The target was a DUF4325 domain-containing protein.

Target sequence: MSNKVICIAKNYSDTPAGRYYSDGSFSGERFREEFLYPALKDNEHVEINLDGTLGLGSSFLEEAFGGLIREKGMCLDDIKMKLEIISQRAVYKNRIWEYLEEAQLEKDR

Starting nanobody, numbered sequentially along its chain: QLQLVESGGGLVQAGGSMRLSCAASRNVDFFRMGWHRQAPGKQRELVAKIYYTRTYLADSVKGRFTISRDNTKNTVYLQMNSLKVEDTAVYYCAAIPSNSYDTYWGQGTQVTVSS

In silico complex, binder last:
Amino acid sequence: MSNKVICIAKNYSDTPAGRYYSDGSFSGERFREEFLYPALKDNEHVEINLDGTLGLGSSFLEEAFGGLIREKGMCLDDIKMKLEIISQRAVYKNRIWEYLEEAQLEKDR
Amino acid sequence: QLQLVESGGGLVQAGGSMRLSCAASRNVDFFRMGWHRQAPGKQRELVAKIYYTRTYLADSVKGRFTISRDNTKNTVYLQMNSLKVEDTAVYYCAAIPSNSYDTYWGQGTQVTVSS
Repeated sequence: MSNKVICIAKNYSDTPAGRYYSDGSFSGERFREEFLYPALKDNEHVEINLDGTLGLGSSFLEEAFGGLIREKGMCLDDIKMKLEIISQRAVYKNRIWEYLEEAQLEKDR
Repeated sequence: QLQLVESGGGLVQAGGSMRLSCAASRNVDFFRMGWHRQAPGKQRELVAKIYYTRTYLADSVKGRFTISRDNTKNTVYLQMNSLKVEDTAVYYCAAIPSNSYDTYWGQGTQVTVSS
């Protein structure tokens, strides 16, 4: 099977917040480790739907997505092939891809 | 800006083959390129993607369809073999720039598979 869809608001939390496990129950680190990275590992394509959340902070997004490269060792080109972000708010999509690009640049340094 | 023009659609009998082309108005070497389709009354679905030499094909078309590109012509192809009636849809070319902000869409080309 080749595609997995995760809705953050429905499958995780409508109020995700914080960066690390120590910051609360619905942090970016927990989302990455328990939902996002396993889905990317087990599927050819993964869609992450951001709609329905009451807000998405920079620490959550950077840890969840930038951490794919920084902490899990994925490369940007593989993520570009496998990951799609679904959001009615373009700012969140843009922010996620900027964090991924920044993480790749830091990895290449 | 980027324009995408699909061609190659039409009427074909089940079991037949058809090749769709998507010509881009500029260089798309670094873009994620793909084909989506929308059958009457259904949601648009991803059929195939290509990024550099990496390809993805939906399970419903694996073994029957192939995606390829010719960067010298800024063109992406969808080769469709062993066509089925359920492949009938409007097929759309999609292009996503390297920074992944927005998807550019073609106007679509109709593929009709008759039994």

All structures and outcomes described here were computed, so they are plausible predictions that no measurement has confirmed.

The first mutant carried R54L in the binder's CDR2 loop. Arg54 had formed a salt bridge with the target's Asp78, hydrogen-bonded to the backbone of Asp77 and rested against Met81. The change was predicted to diminish binding, and the starting design remained the baseline. The mutant could not be placed reliably on the target, probably because leucine offers neither charge nor hydrogen bonds to this acidic patch.

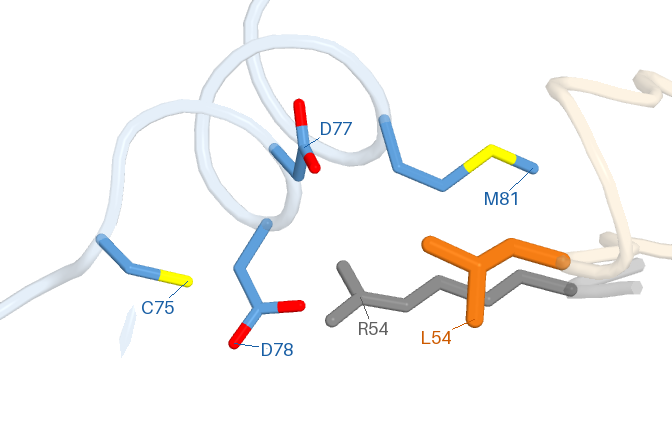
R54L is shown with the old side chain in gray, the new one in orange, and target residues Cys75, Asp77, Asp78 and Met81 in blue. Dashes in these pictures mark polar contacts in a single prediction; some don't hold up in repeat predictions, and the text doesn't count them.

K49Q replaced a CDR2 lysine that hydrogen-bonded to the target's His45 and to the backbone of Met81, a residue it also lay against. By the model, this mutant was far less likely to bind, and it was dropped. No clear binding mode emerged. Glutamine can still donate hydrogen bonds, which suggested that lysine's charge or reach mattered.

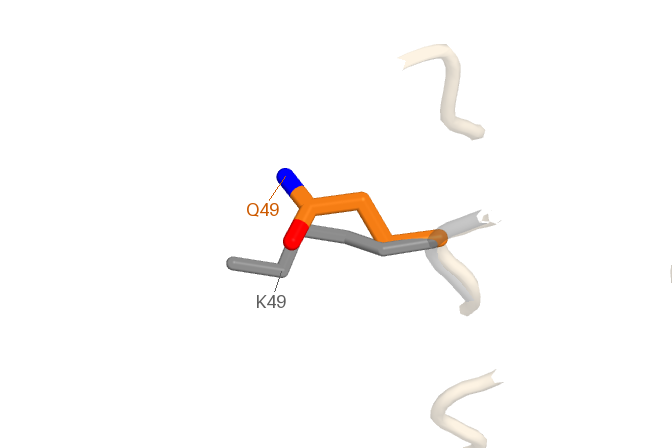
K49Q is shown with the old binder overlaid on the new pose and no target residue near enough to draw.

In CDR3, S98W replaced a serine that only grazed the target's Lys80 and Glu101. The change was computed to be strongly unfavorable and was not kept. The complex became uncertain, perhaps because there was no room for a bulky indole ring.

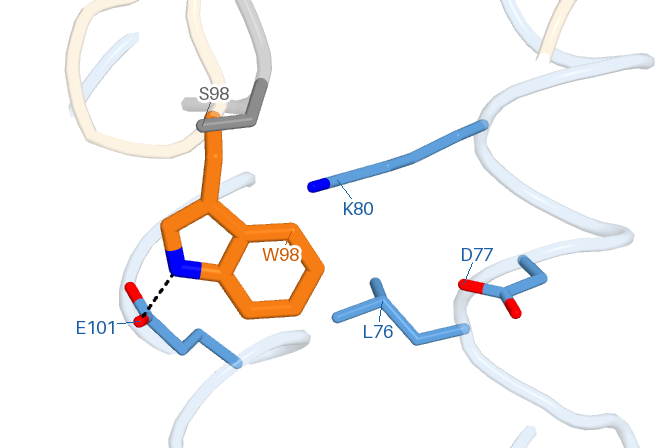
S98W is shown with target residues Leu76, Asp77, Lys80 and Glu101.

R32V altered CDR1, where Arg32 lay against the target's Lys80 and hydrogen-bonded to its backbone. The change was predicted to boost binding, and this mutant became the baseline. Val32 still touched Lys80, without the hydrogen bond. Elsewhere, the binder's Arg54 settled against target Asp77, while its Tyr101 lost a backbone hydrogen bond to target Lys93. Valine probably suited the hydrocarbon stem of Lys80 while sparing it a positively charged neighbor.

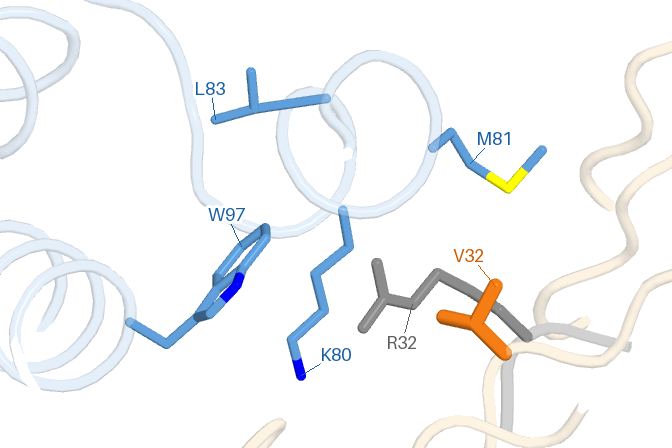
R32V is shown with target residues Lys80, Met81, Leu83 and Trp97.

Y51R replaced a CDR2 tyrosine that nestled against the target's Asp77, Lys80 and Met81, with hydrogen bonds to Asp77 and Lys80. Predicted binding diminished sharply, so Tyr51 stayed. The model found no dependable arrangement. Although arginine might pair with aspartate, it likely made a poor substitute for the ring and brought positive charge close to Lys80.

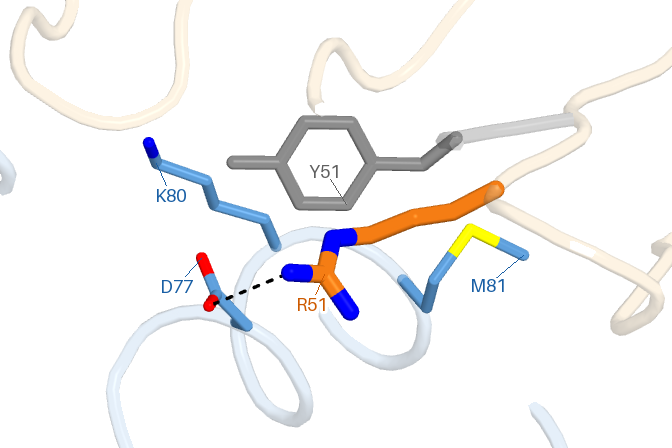
Y51R is shown with target residues Asp77, Lys80 and Met81.

Y56R made the same exchange at the CDR2 tyrosine lying against the target's Glu44 and His45. It was computed to be highly unfavorable, and the baseline stood. With no trustworthy complex to inspect, the likeliest inference was that a complementary charge near Glu44 could not replace the ring's flat surface.

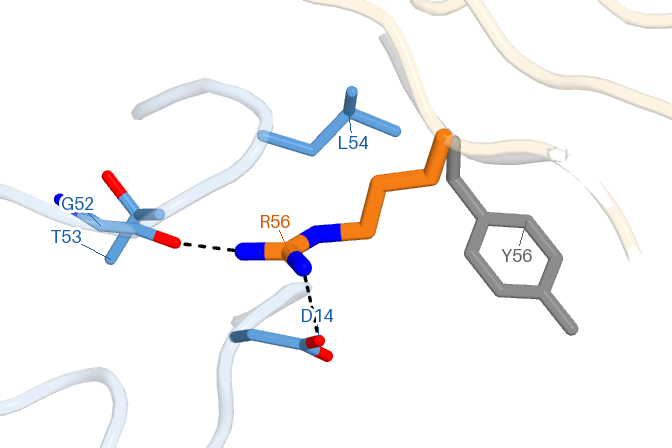
Y56R is shown with the old binder overlaid on the new pose, beside target residues Asp14, Gly52, Thr53 and Leu54.

K49D reversed the charge of the binder's Lys49, which hydrogen-bonded to target His45 and touched Met81. The model made this mutant much less likely to bind, and it was discarded. Its placement was unresolved. Together with K49Q, this suggested a need for a long, positive side chain.

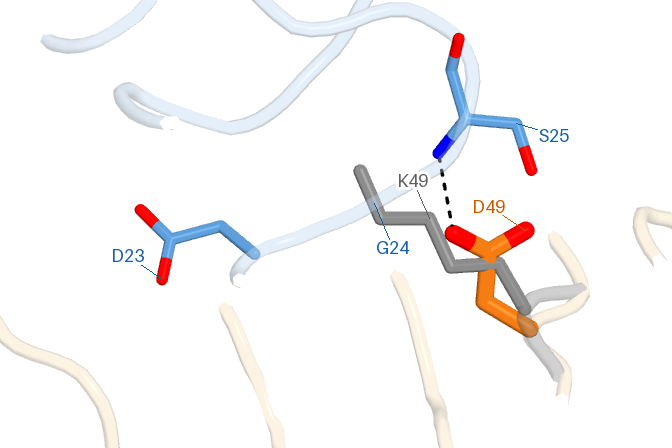
K49D is shown with the old binder overlaid on the new pose, beside target residues Asp23, Gly24 and Ser25.

The next mutant combined I96F and N99T in CDR3. Ile96 had made no lasting contact, and Asn99 only brushed the target's Glu101. The pair was computed to be favorable, and both changes entered the baseline. Phe96 now lay against target Trp97, Thr99 had no stable partner, and the binder's Tyr56 gained a hydrogen bond to target Ser2. Contact between the aromatic rings was a plausible cause, though neither change was tested alone.

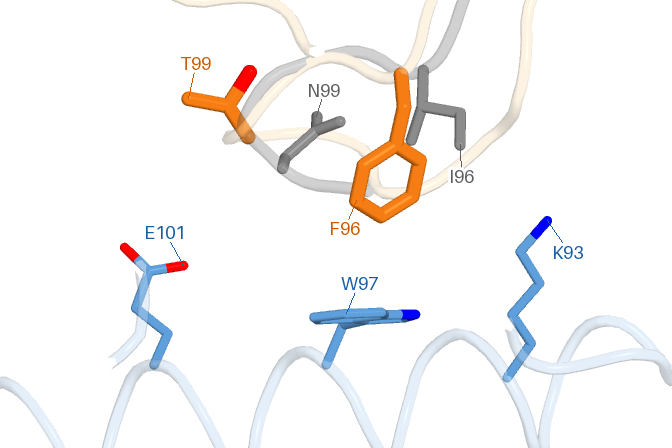
I96F and N99T are shown with target residues Lys93, Trp97 and Glu101.

Y101L replaced a CDR3 tyrosine that leaned on the target's Trp97 and Glu98 and hydrogen-bonded to its Glu101. Predicted binding was essentially unchanged, and tyrosine was retained. Leu101 touched target Asn94 and Glu98, while the binder's Lys49 gained a salt bridge to target Glu84 and a hydrogen bond to the Lys80 backbone. Binder Arg54 lost its contact with target Asp77, and binder Tyr56 its bond to target Ser2. These gains and losses may have canceled.

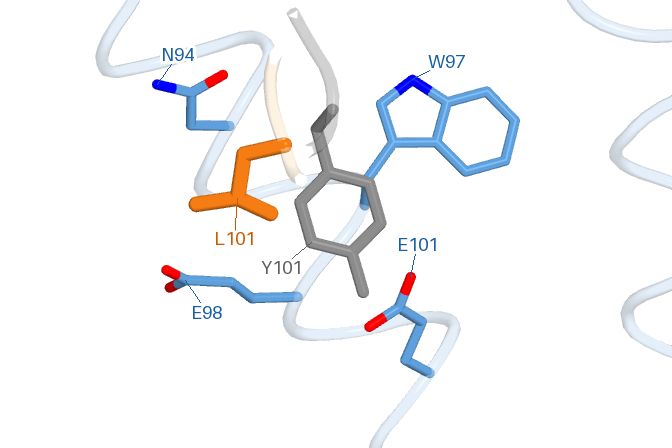
Y101L is shown with target residues Asn94, Trp97, Glu98 and Glu101.

T53E in CDR2 came together with F96I in CDR3. Thr53 had no regular partner, whereas Phe96 touched the target's Trp97. This mutant was less likely to bind, by the model, and was set aside. Neither Glu53 nor Ile96 held a contact. Losing the ring against Trp97 was a reasonable explanation, but the added negative charge could also have contributed.

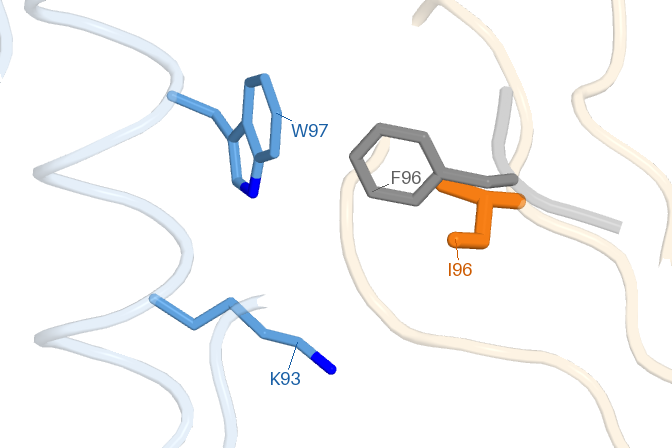
F96I is shown with target residues Lys93 and Trp97.

F96R then changed only the binder's phenylalanine beside target Trp97. It was predicted to diminish binding greatly, so Phe96 remained. No convincing complex formed in the model. Arginine probably suited this nonpolar contact poorly and may have been repelled by the target's nearby lysines.

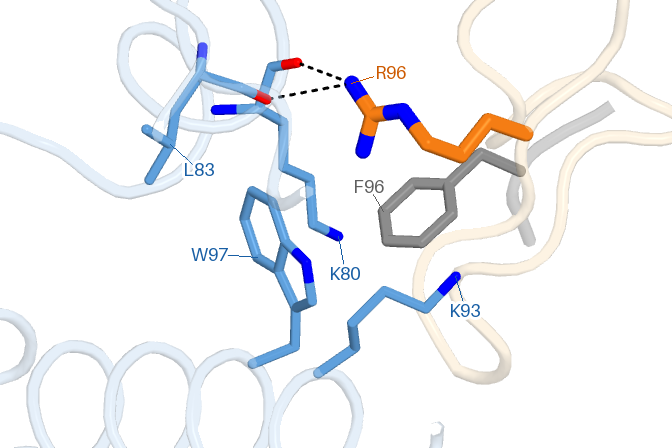
F96R is shown with target residues Lys80, Leu83, Lys93 and Trp97.

F96M and D102T were paired in CDR3, where Phe96 met the target's Trp97 and Asp102 skimmed its Asn94. The computed effect was about neutral, and neither change was adopted. Met96 kept the Trp97 contact, Thr102 stayed at the edge of Asn94, and the binder's Lys49 gained a salt bridge with target Glu84. A nonpolar side chain with enough reach therefore seemed adequate at position 96, even without a ring.

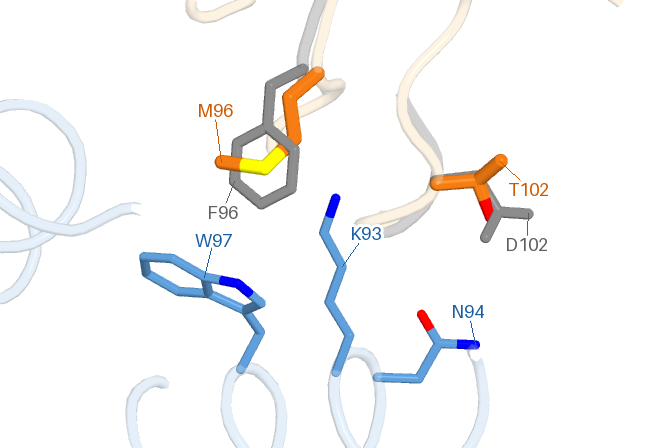
F96M and D102T are shown with target residues Lys93, Asn94 and Trp97.

S98A removed the hydroxyl from the CDR3 serine that lightly touched the target's Lys80 and Glu101. By the model, the mutant was more likely to bind, and it became the baseline. Ala98 made no persistent contact, so the contacts did not explain the gain. A preference for a small residue would at least fit the earlier tryptophan result.

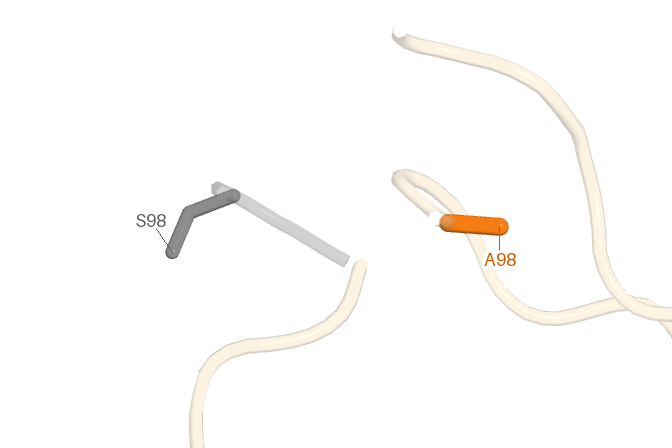
S98A is shown with the old binder overlaid on the new pose and no target residue near enough to draw.

Y56L put leucine in place of the CDR2 ring resting on the target's Glu44 and His45. The change was computed to be unfavorable and was not carried forward. Leu56 touched both residues as well as target Met1, which also met the binder's Leu46 and formed hydrogen bonds through its backbone with binder Leu57 and Asp59. However, the binder's Lys49 no longer lay against His45. New contacts with a probably flexible chain end apparently did not make up for tyrosine's fit.

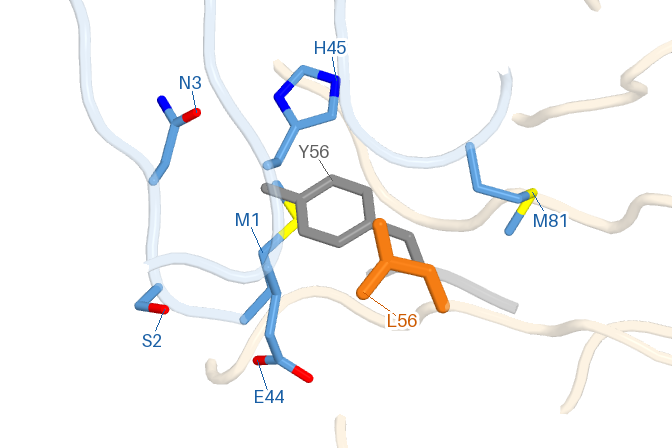
Y56L is shown with target residues including Met1, Ser2, Glu44 and His45.

V32D placed an acid at the CDR1 position that touched the target's Lys80. Binding was predicted to diminish steeply, and valine stayed. The binder had no well-defined position. Opposite charges might seem a natural match, but the result suggested that this site favored nonpolar contact with the lysine's stem, where aspartate would be costly to strip of water.

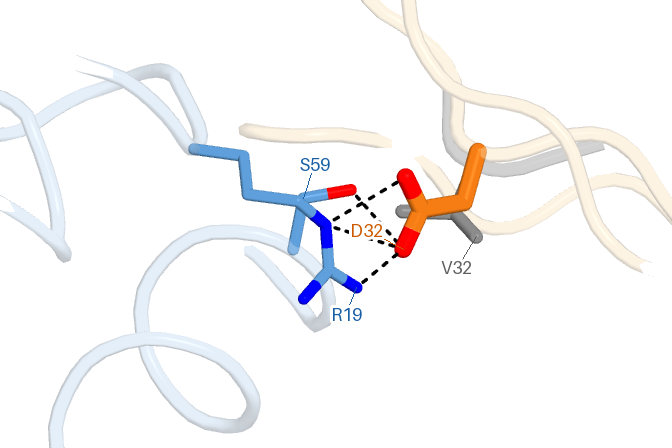
V32D is shown with the old binder overlaid on the new pose, beside target residues Arg19 and Ser59.

R54Y and Y56Q were made together in CDR2. Arg54 had formed a salt bridge with the target's Asp78 and touched Asp77 and Met81, while Tyr56 covered target Glu44 and His45. The mutant was far less likely to bind, by the model, and the baseline held. No reliable complex was found. Loss of the charge pair and of the ring at position 56 could each have mattered, but their shares could not be separated.

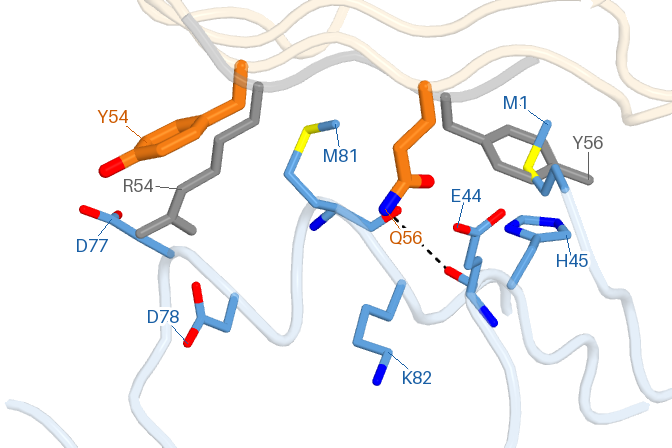
R54Y and Y56Q are shown with target residues including Glu44, His45, Asp77, Asp78 and Met81.

Another mutant joined Y52R in CDR2 with Y101S in CDR3. Tyr52 had no consistent contact, while Tyr101 spread across the target's Asn94, Trp97, Glu98 and Glu101, hydrogen-bonding to the last. The pair was computed to be very unfavorable and was dropped. Arg52 found no steady partner, and Ser101 touched only Trp97. Since leucine had been tolerated here, serine may have been too small to cover the helix, though an effect of Arg52 could not be excluded.

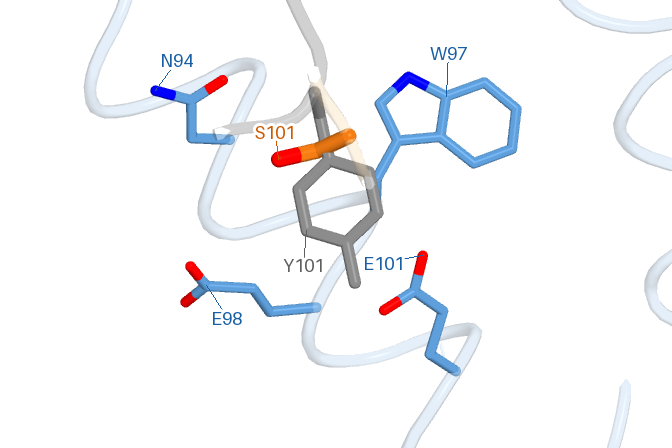
Y101S is shown with target residues Asn94, Trp97, Glu98 and Glu101.

Y51F in CDR2 was combined with S100R in CDR3. Tyr51 had hydrogen-bonded to the target's Asp77 and lain against Asp77, Lys80 and Met81, while Ser100 scarcely reached target Asn94. The changes were predicted to diminish binding severely, and neither was kept. Phe51 still touched Asp77 and Met81 but lost the hydrogen bond and the Lys80 contact, and Arg100 had no lasting partner. The binder's Lys49 shifted its hydrogen bonding from the backbone of target Met81 to those of Lys80 and Leu83, and binder Lys62 gained a bond to target Ser2. The missing hydroxyl was a likely cause, although this mutant did not isolate it.

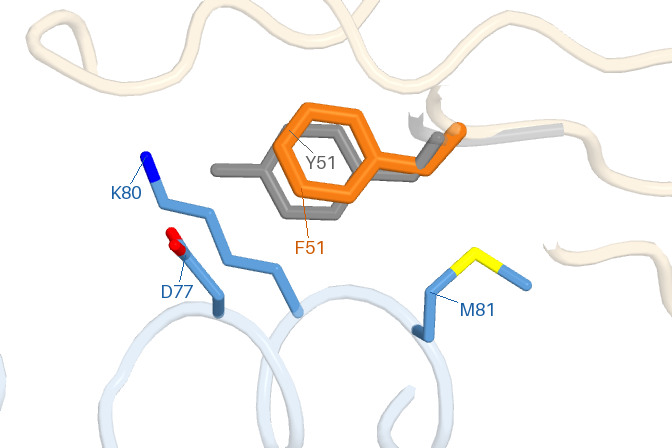
Y51F is shown with target residues Asp77, Lys80 and Met81.

The best design overall carried R32V, I96F, S98A and N99T. By the model, it was far more likely to bind than the starting nanobody, and its interface was predicted with confidence.

Final sequence: QLQLVESGGGLVQAGGSMRLSCAASRNVDFFVMGWHRQAPGKQRELVAKIYYTRTYLADSVKGRFTISRDNTKNTVYLQMNSLKVEDTAVYYCAAFPATSYDTYWGQGTQVTVSS

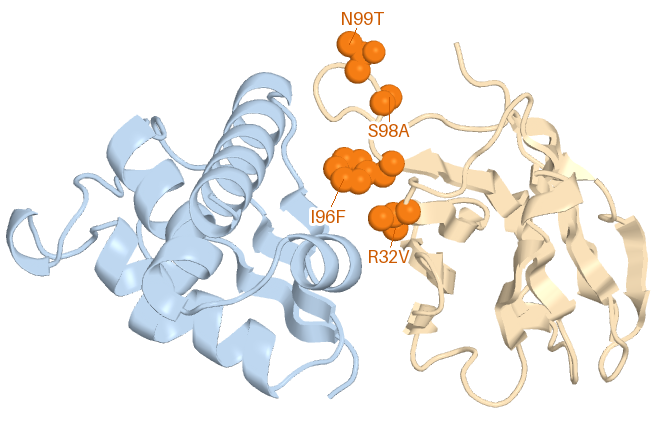
The whole final complex is shown with the target in pale blue, the binder in pale orange, and the side chains that differ from the start as orange spheres.

Against this target, the predictions favored a binder anchored by its original CDR2 residues. Position 49 called for a long, positive lysine, which in the final complex reached the target's His45, Met81 and Glu84. Position 51 favored tyrosine, with its ring against target Lys80 and Met81 and its hydroxyl available to Asp77. Arginine at 54 paired with target Asp78, and tyrosine at 56 covered target Glu44 and His45. The binder's framework residues Leu46, Asp59 and Lys62 met target His45, Ser2 and Glu44 respectively, but were never varied.

Around that core, the predictions favored uncharged side chains on the binder: valine at 32 against target Lys80, phenylalanine or perhaps methionine at 96 against target Trp97, a small alanine at 98, and a sizable tyrosine or leucine at 101 along the helix bearing target Glu98. They argued against removing the positive charge at 49 or 54, replacing the tyrosine at 51 or 56, placing a charge at 32 or arginine at 96, adding bulk at 98 and, less certainly, shrinking 101 to serine.